Researcher: The target is a polymerase nucleotidyl transferase domain-containing protein from the Cyanobacteriota/Melainabacteria group.

Target sequence: MPKSKKIYSIEDIKNIIHSHEAVLQDKYKTVKFYLFGSYARGEQTAKSDIDLLVELEESISMFKFLDLEEDLEKIFGKKIDLGTPDSLKPYIKDSILKESITL

Starting binder: QSLRDYERKYGELYEKGASPAYRRKIKFKIAHELLVEEVLENHPRADYYLKKLEKLYNANISAREKIKILRKIYKEVKSD

Folding the sequences together gives this model.
């Protein structure tokens, strides 16, 4: 699919996640997404990665995680940088989650 | 094929301010290592896939593209 040239708003990202939430939950056991980085700060450009953290109901394989990231890239038409809250060190986790937007 | 190694490294890279491009390069290296060392262990066609994975590792293409190809190889391995 061609990459989107639109600069998404936070509301756009919320709507897109909510419209795919049931499928993602069924396929990957996703619980919640958090938006952070340039999009959360309102500093995004058309080329900006969408920085997301995903909270998972249960551990998944590295390869299923890569599939999830690819599906999100297809859904948004944008580069996705996907992490998990557990990947963040405790001393920066609170700061990032405080500045993040729950989707 | 645990996500654990990636989660540990992601936190380190983010703390150090690594670019998204560099984080994707490390993501590829971790996933490549898991495929070589864990997924292919005792696979009847391991030599065939190891040759493909070596060529992928050394290819002069972006990490994003390498990850897409790596995912395809993984699916071939699992169905073979």
């Amino acid at each position: 699919m061609p990459k989107s040239k639109k600069i998404y708003s936070i509301e756009d990202i919320k709507n897109i996640i909510h419209s795919h939430e049931a499928v993602l939950q069924d396929k990957y056991k996703t619980v919640k997404f958090y938006l952070f980085g340039s999009y959360a700060r309102g500093e995004q450009t058309a080329k900006s990665d969408i920085d997301l953290l995903v909270e998972l109901e249960e551990s998944i394989s590295m390869f299923k995680f890569l599939d999830l990231e690819e599906d999100l890239e297809k859904i948004f038409g944008k580069k996705i940088d996907l992490g998990t809250p557990d990947s963040l060190k405790p001393y920066i986790k609170d700061s990032i989650l405080k500045e993040s937007i729950t989707l | 094929q645990s996500l654990r190694d990636y989660e540990r490294k992601y936190g380190e890279l983010y703390e150090k301010g690594a670019s998204p491009a560099y984080r994707r390069k490390i993501k590829f290296k971790i996933a490549h290592e898991l495929l070589v060392e864990e997924v292919l262990e005792n696979h009847p066609r391991a030599d065939y896939y190891l040759k493909k994975l070596e060529k992928l590792y050394n290819a002069n293409i972006s990490a994003r593209e390498k990850i897409k190809i790596l995912r395809k190889i993984y699916k071939e391995v699992k169905s073979d």

Modeller: All structures and effects on binding here are computed, not measured.

Researcher: Would the binder edits Y10->L and P20->E be expected to raise or lower binding?

Modeller: Lower it sharply, most likely. Binder Y10 rests on target G83 and S87, which leucine hardly reaches. E20, in helix 2, puts a negative charge beside target D49, D51 and D81, where repulsion seems likely. The starting binder remains the parent sequence.

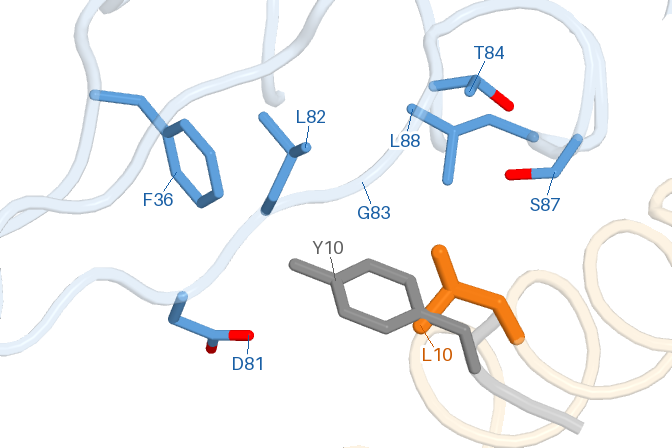
Y10->L near target G83 and S87, with the old side chain gray, the new one orange and target residues blue. Each close-up shows one of several predicted models, with close polar atoms joined by dashes; the description keeps to bonds found in a majority of the models.

Researcher: Q1->W, L3->M and R64->Q: keep or toss?

Modeller: Toss; predicted binding worsens. W1 loses the glutamine's contacts with target M62 and F63, while M3 lies against target M62 and F65 as leucine does. Q64 trades a salt bridge with target E73 for hydrogen bonds, which may hold less well.

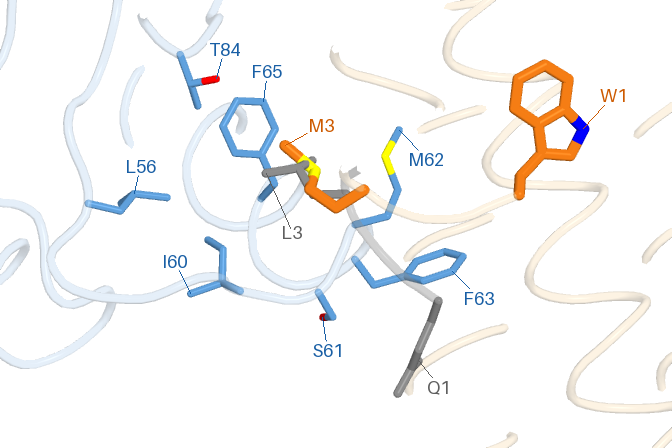
L3->M and Q1->W near target M62, F63 and F65.

Researcher: What do E15->L, K27->H and R71->N do to affinity?

Modeller: They greatly reduce predicted affinity, and the binder cannot be placed reliably. In the parent sequence, E15 hydrogen-bonds to target Y91, while K27 and R71 lie across target L66 and pair with its E69 and D67, respectively. Shorter, largely neutral replacements probably cannot combine that packing and charge pairing.

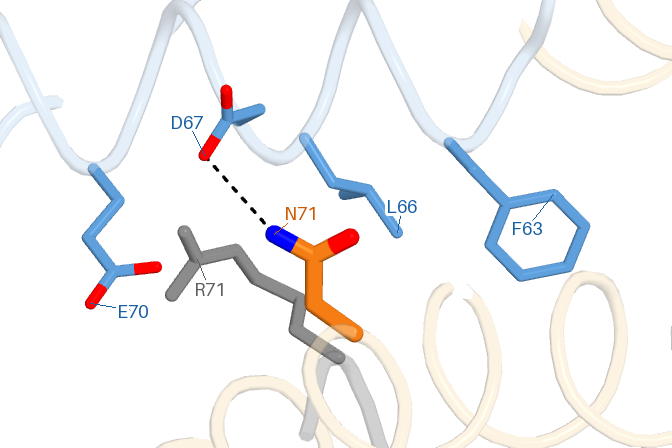
R71->N with target F63, L66, D67 and E70.

Researcher: Is the Q1->Y, R23->Y variant a poorer binder than the parent sequence?

Modeller: Yes, it is predicted to be far poorer. Neither tyrosine finds a lasting contact. The binder gives up Q1's backbone hydrogen bond to target M62 and R23's salt bridges to target D51 and D81, acids that presumably want a positive partner.

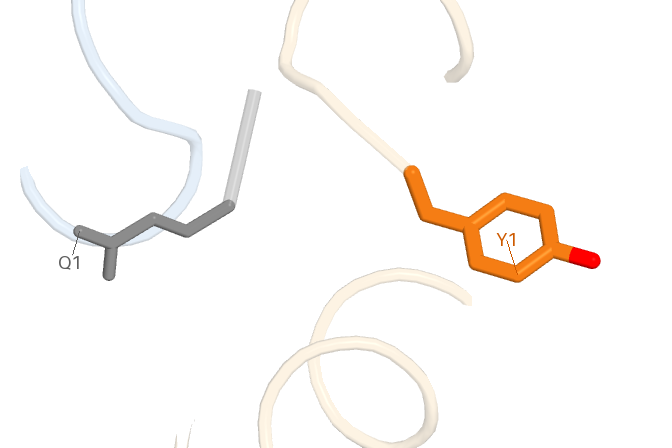
Q1->Y, with the old binder overlaid on the new pose and no target residue near enough to draw.

Researcher: Are G11->A, P20->Y and Y74->N bad news for binding?

Modeller: No, good news in the prediction, and this becomes the parent sequence. A11 now sits against target L88. Y20 extends the proline's contact with target D49 to K79 and D81, and N74 still meets target F63. Binder R23 and R24 gain salt bridges to target D49 and D81, respectively. Fuller coverage may explain the gain, but no edit is isolated.

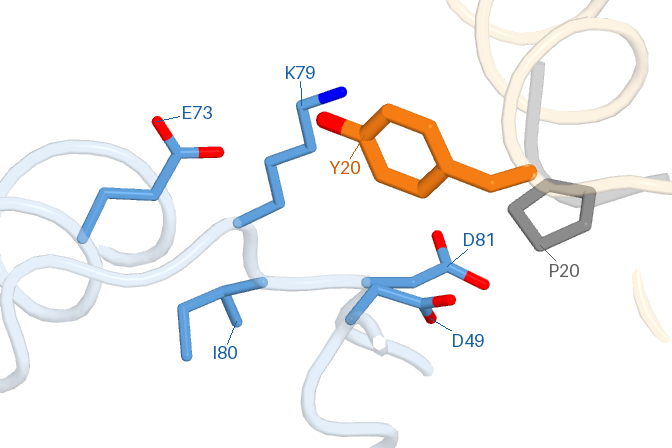
P20->Y with target D49, K79 and D81.

Researcher: Say we engineer in Y6->F, E15->D and V39->G. Gain, loss or no real change?

Modeller: A large predicted loss, with a different pose. F6 still touches target M62, but D15 loses the glutamate's contact with target I92. Binder position 39 has no stable target contact either way, though glycine could loosen helix 2.

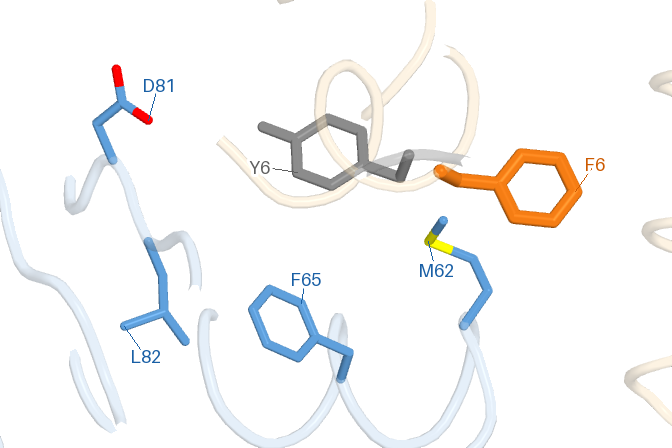
Y6->F with target M62 and F65.

Researcher: Should Y10->K, L35->M and L70->Q raise or lower binding?

Modeller: Lower it greatly, most likely. Binder Y10 covers target F36, D81 and G83; lysine instead hydrogen-bonds to the backbone of target L82. M35 and Q70 still meet target F63, but the pose shifts and binder A11 and Y14 lose their hydrophobic partners. The ring at position 10 may help seat that region.

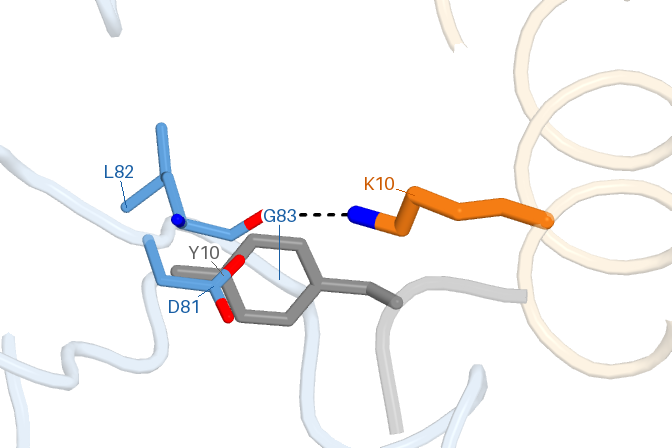
Y10->K near target D81, L82 and G83, with the old binder overlaid on the new pose.

Researcher: E7->T, R23->K and K68->I: keep or toss?

Modeller: Toss; computed binding drops. T7 touches target S87 but loses the hydrogen bond to target T84. K23 pairs only with target D81, whereas arginine's broader head also reaches D49 and D51, so charge alone seems insufficient. Binder position 68 has little target contact either way.

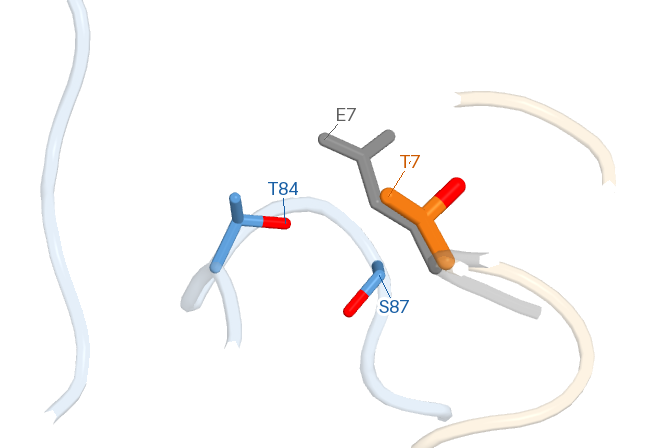
E7->T with target T84 and S87.

Researcher: What do K27->H and L70->R do to affinity?

Modeller: They cut predicted affinity heavily, leaving no trustworthy pose. Binder K27 bridges target E69 and D81 and hydrogen-bonds to the backbone of target L82, which short, mostly neutral histidine is unlikely to match. R70 also puts a charge where leucine meets target F63.

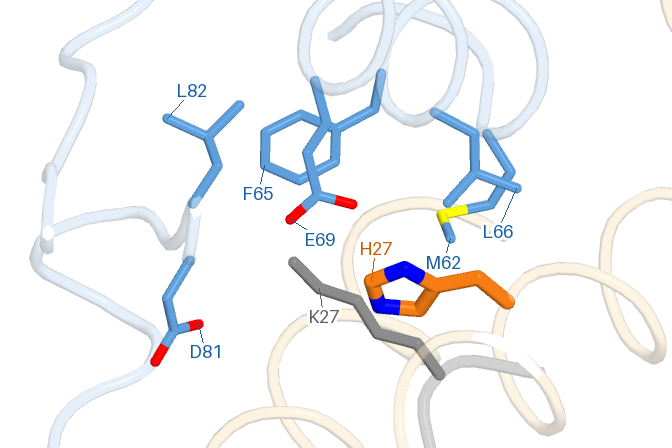
K27->H with target L66, E69, D81 and L82.

Researcher: Is the Y20->P, R23->D, R71->K variant a poorer binder?

Modeller: Yes, much poorer in the model, and the pose shifts. P20 loses the tyrosine's contacts, and D23 only grazes target D81, bringing an acid to an acidic patch. K71 still pairs with target D67 and adds a bridge to E70, so the helix 2 edits are likelier causes.

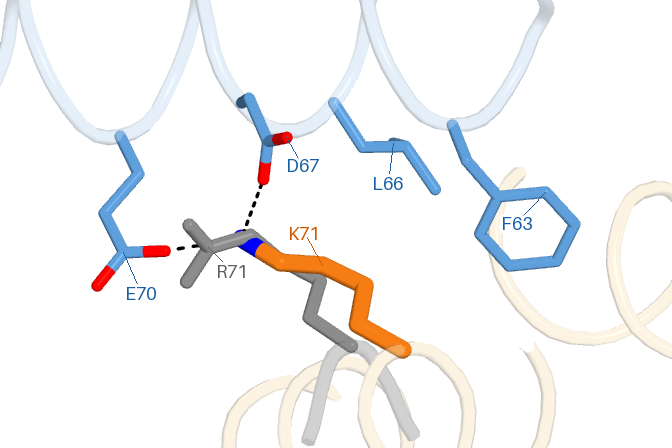
R71->K with target F63, L66, D67 and E70.

Researcher: Are E7->T and A31->Y bad news for binding?

Modeller: Yes, very bad news as predicted. T7 moves from target T84 and S87 to Y91. Y31 keeps the alanine's contact with target M62 but swaps F63 for L66. Binder L3 and A11 lose target F65 and L88, so the bulky ring may be displacing helix 1.

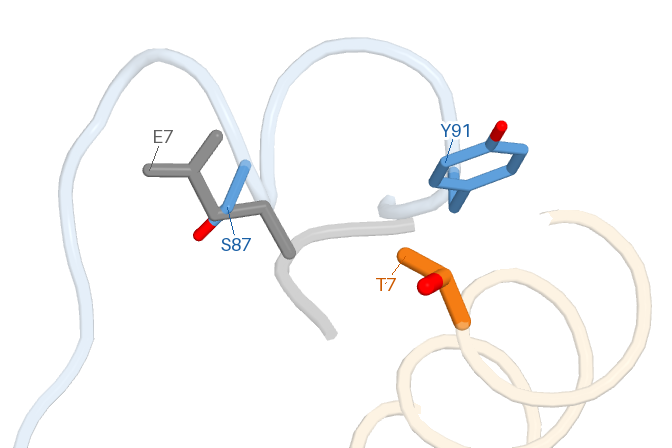
E7->T near target S87 and Y91, with the old binder overlaid on the new pose.

Researcher: Say we introduce Y6->T, E7->R and R24->L. Gain, loss or no real change?

Modeller: A steep predicted loss. T6 leaves target M62, R7 leaves target T84 and S87, and L24 cannot keep the arginine's salt bridges to target E69 and D81. Both helices probably lose anchorage.

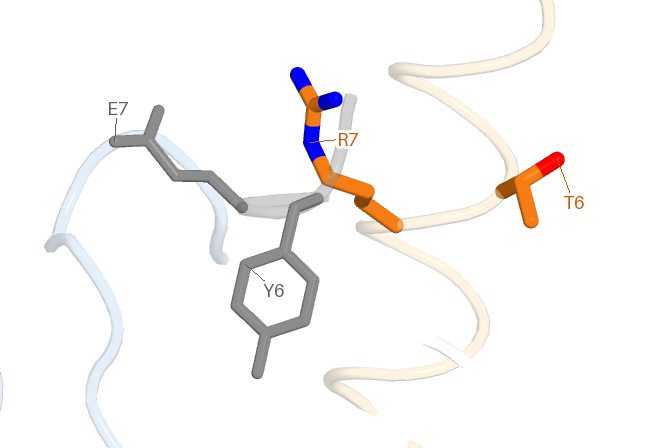
E7->R and Y6->T, with the old binder overlaid on the new pose and no target residue near enough to draw.

Researcher: Would E7->P and R23->S be expected to raise or lower binding?

Modeller: Lower it, most likely. Neither new residue holds the target, so the hydrogen bond to its T84 and the salt bridges to its D49, D51 and D81 disappear. Proline may also distort helix 1. The pose shifts, and binder Y14's new contacts with target I60 and M62 apparently do not compensate.

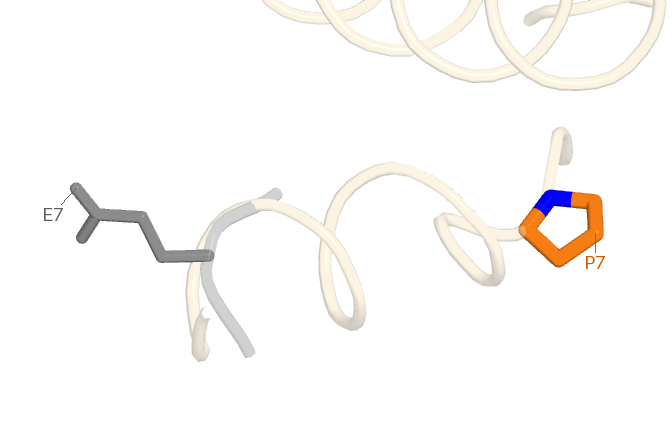
E7->P, with the old binder overlaid on the new pose and no target residue near enough to draw.

Researcher: Y10->H, Y14->H and E15->M: keep or toss?

Modeller: Either; predicted binding is about the same, and the parent sequence stays. Both histidines hydrogen-bond to target D81, with H10 still on target G83 and H14 on F36. M15 keeps target I92 and adds Y91. Rings with new polar contacts may offset the packing given up.

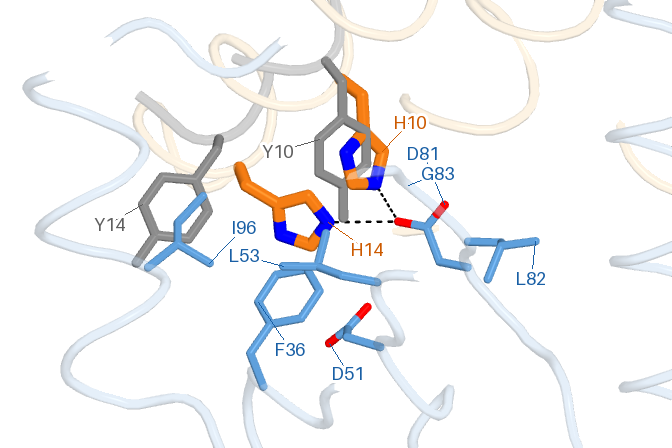
Y10->H and Y14->H with target F36, D51, D81 and G83.

Researcher: What do Y20->F and N74->R do to affinity?

Modeller: They reduce it in the prediction. F20 keeps the tyrosine's partners and adds target I80, and R74 stays on target F63. Binder R24 switches from target D81 to E73, but the contacts do not clearly explain the drop.

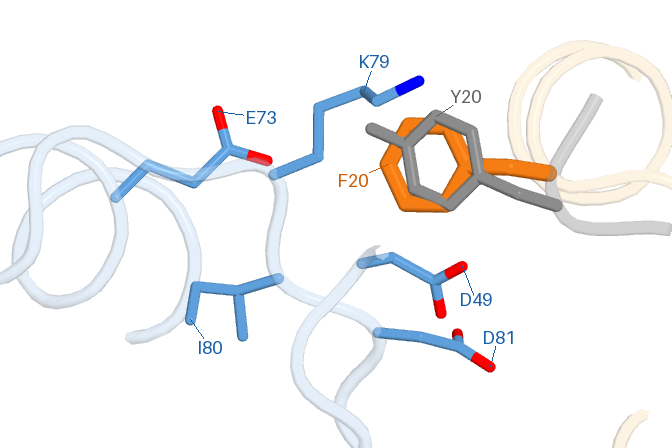
Y20->F with target D49, K79, I80 and D81.

Researcher: Is the Y6->F, L13->E variant a poorer binder?

Modeller: No, it is predicted to bind better, and becomes the parent sequence. F6 rests on target M62 as tyrosine does, and binder position 13 has no lasting target contact before or after. Binder Q1 regains its backbone hydrogen bond to target M62, but other contacts vanish, so the cause is unclear. The result does suggest that the earlier loss involving Y6->F owes more to E15->D or V39->G.

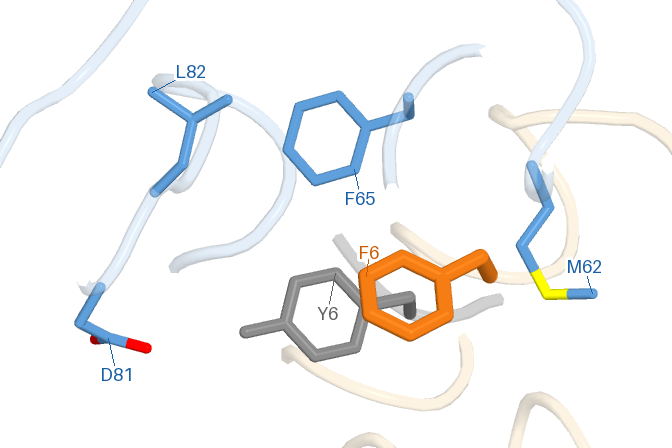
Y6->F with target M62 and F65.

Researcher: Which design is best overall?

Modeller: That one, carrying Y6->F, G11->A, L13->E, P20->Y and Y74->N. It is predicted to bind far better than the start, with a confidently modelled interface.

Final binder: QSLRDFERKYAEEYEKGASYAYRRKIKFKIAHELLVEEVLENHPRADYYLKKLEKLYNANISAREKIKILRKINKEVKSD

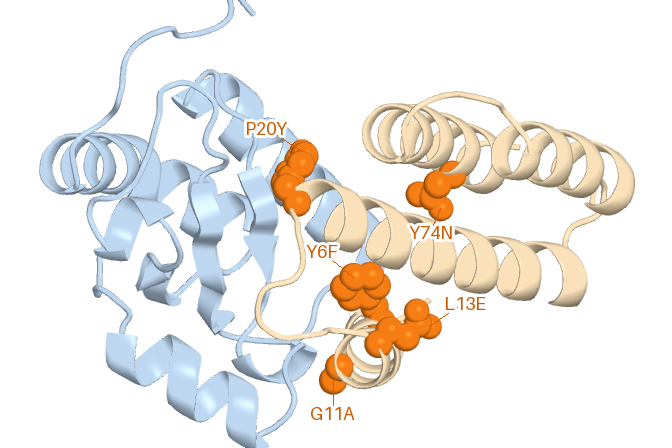
The final complex, with the target pale blue, the binder pale orange and side chains that differ from the start as orange spheres.

Researcher: What does this target want from a binder?

Modeller: Because the edits come in groups, each position's role is an inference. The predictions favor long, positive side chains against the target's acids: binder R23, R24 and K27 facing target D49, D51, E69 and D81, and a basic residue at 71 facing target D67. Binder Y20 covers the neighboring surface at target K79.

They also favor hydrophobic cover for target M62, F63 and F65, from binder L3, an aromatic at 6, a small residue at 31, and L34, L35 and L70. In and just after binder helix 1, they favor E7 hydrogen-bonding to target T84, A11 against target L88, and rings at 10 and 14.

The changes to avoid, as modelled, are acids at binder positions 20 or 23, replacing E7 or R23, histidine at 27, bulk at 31 and losing the ring at 10.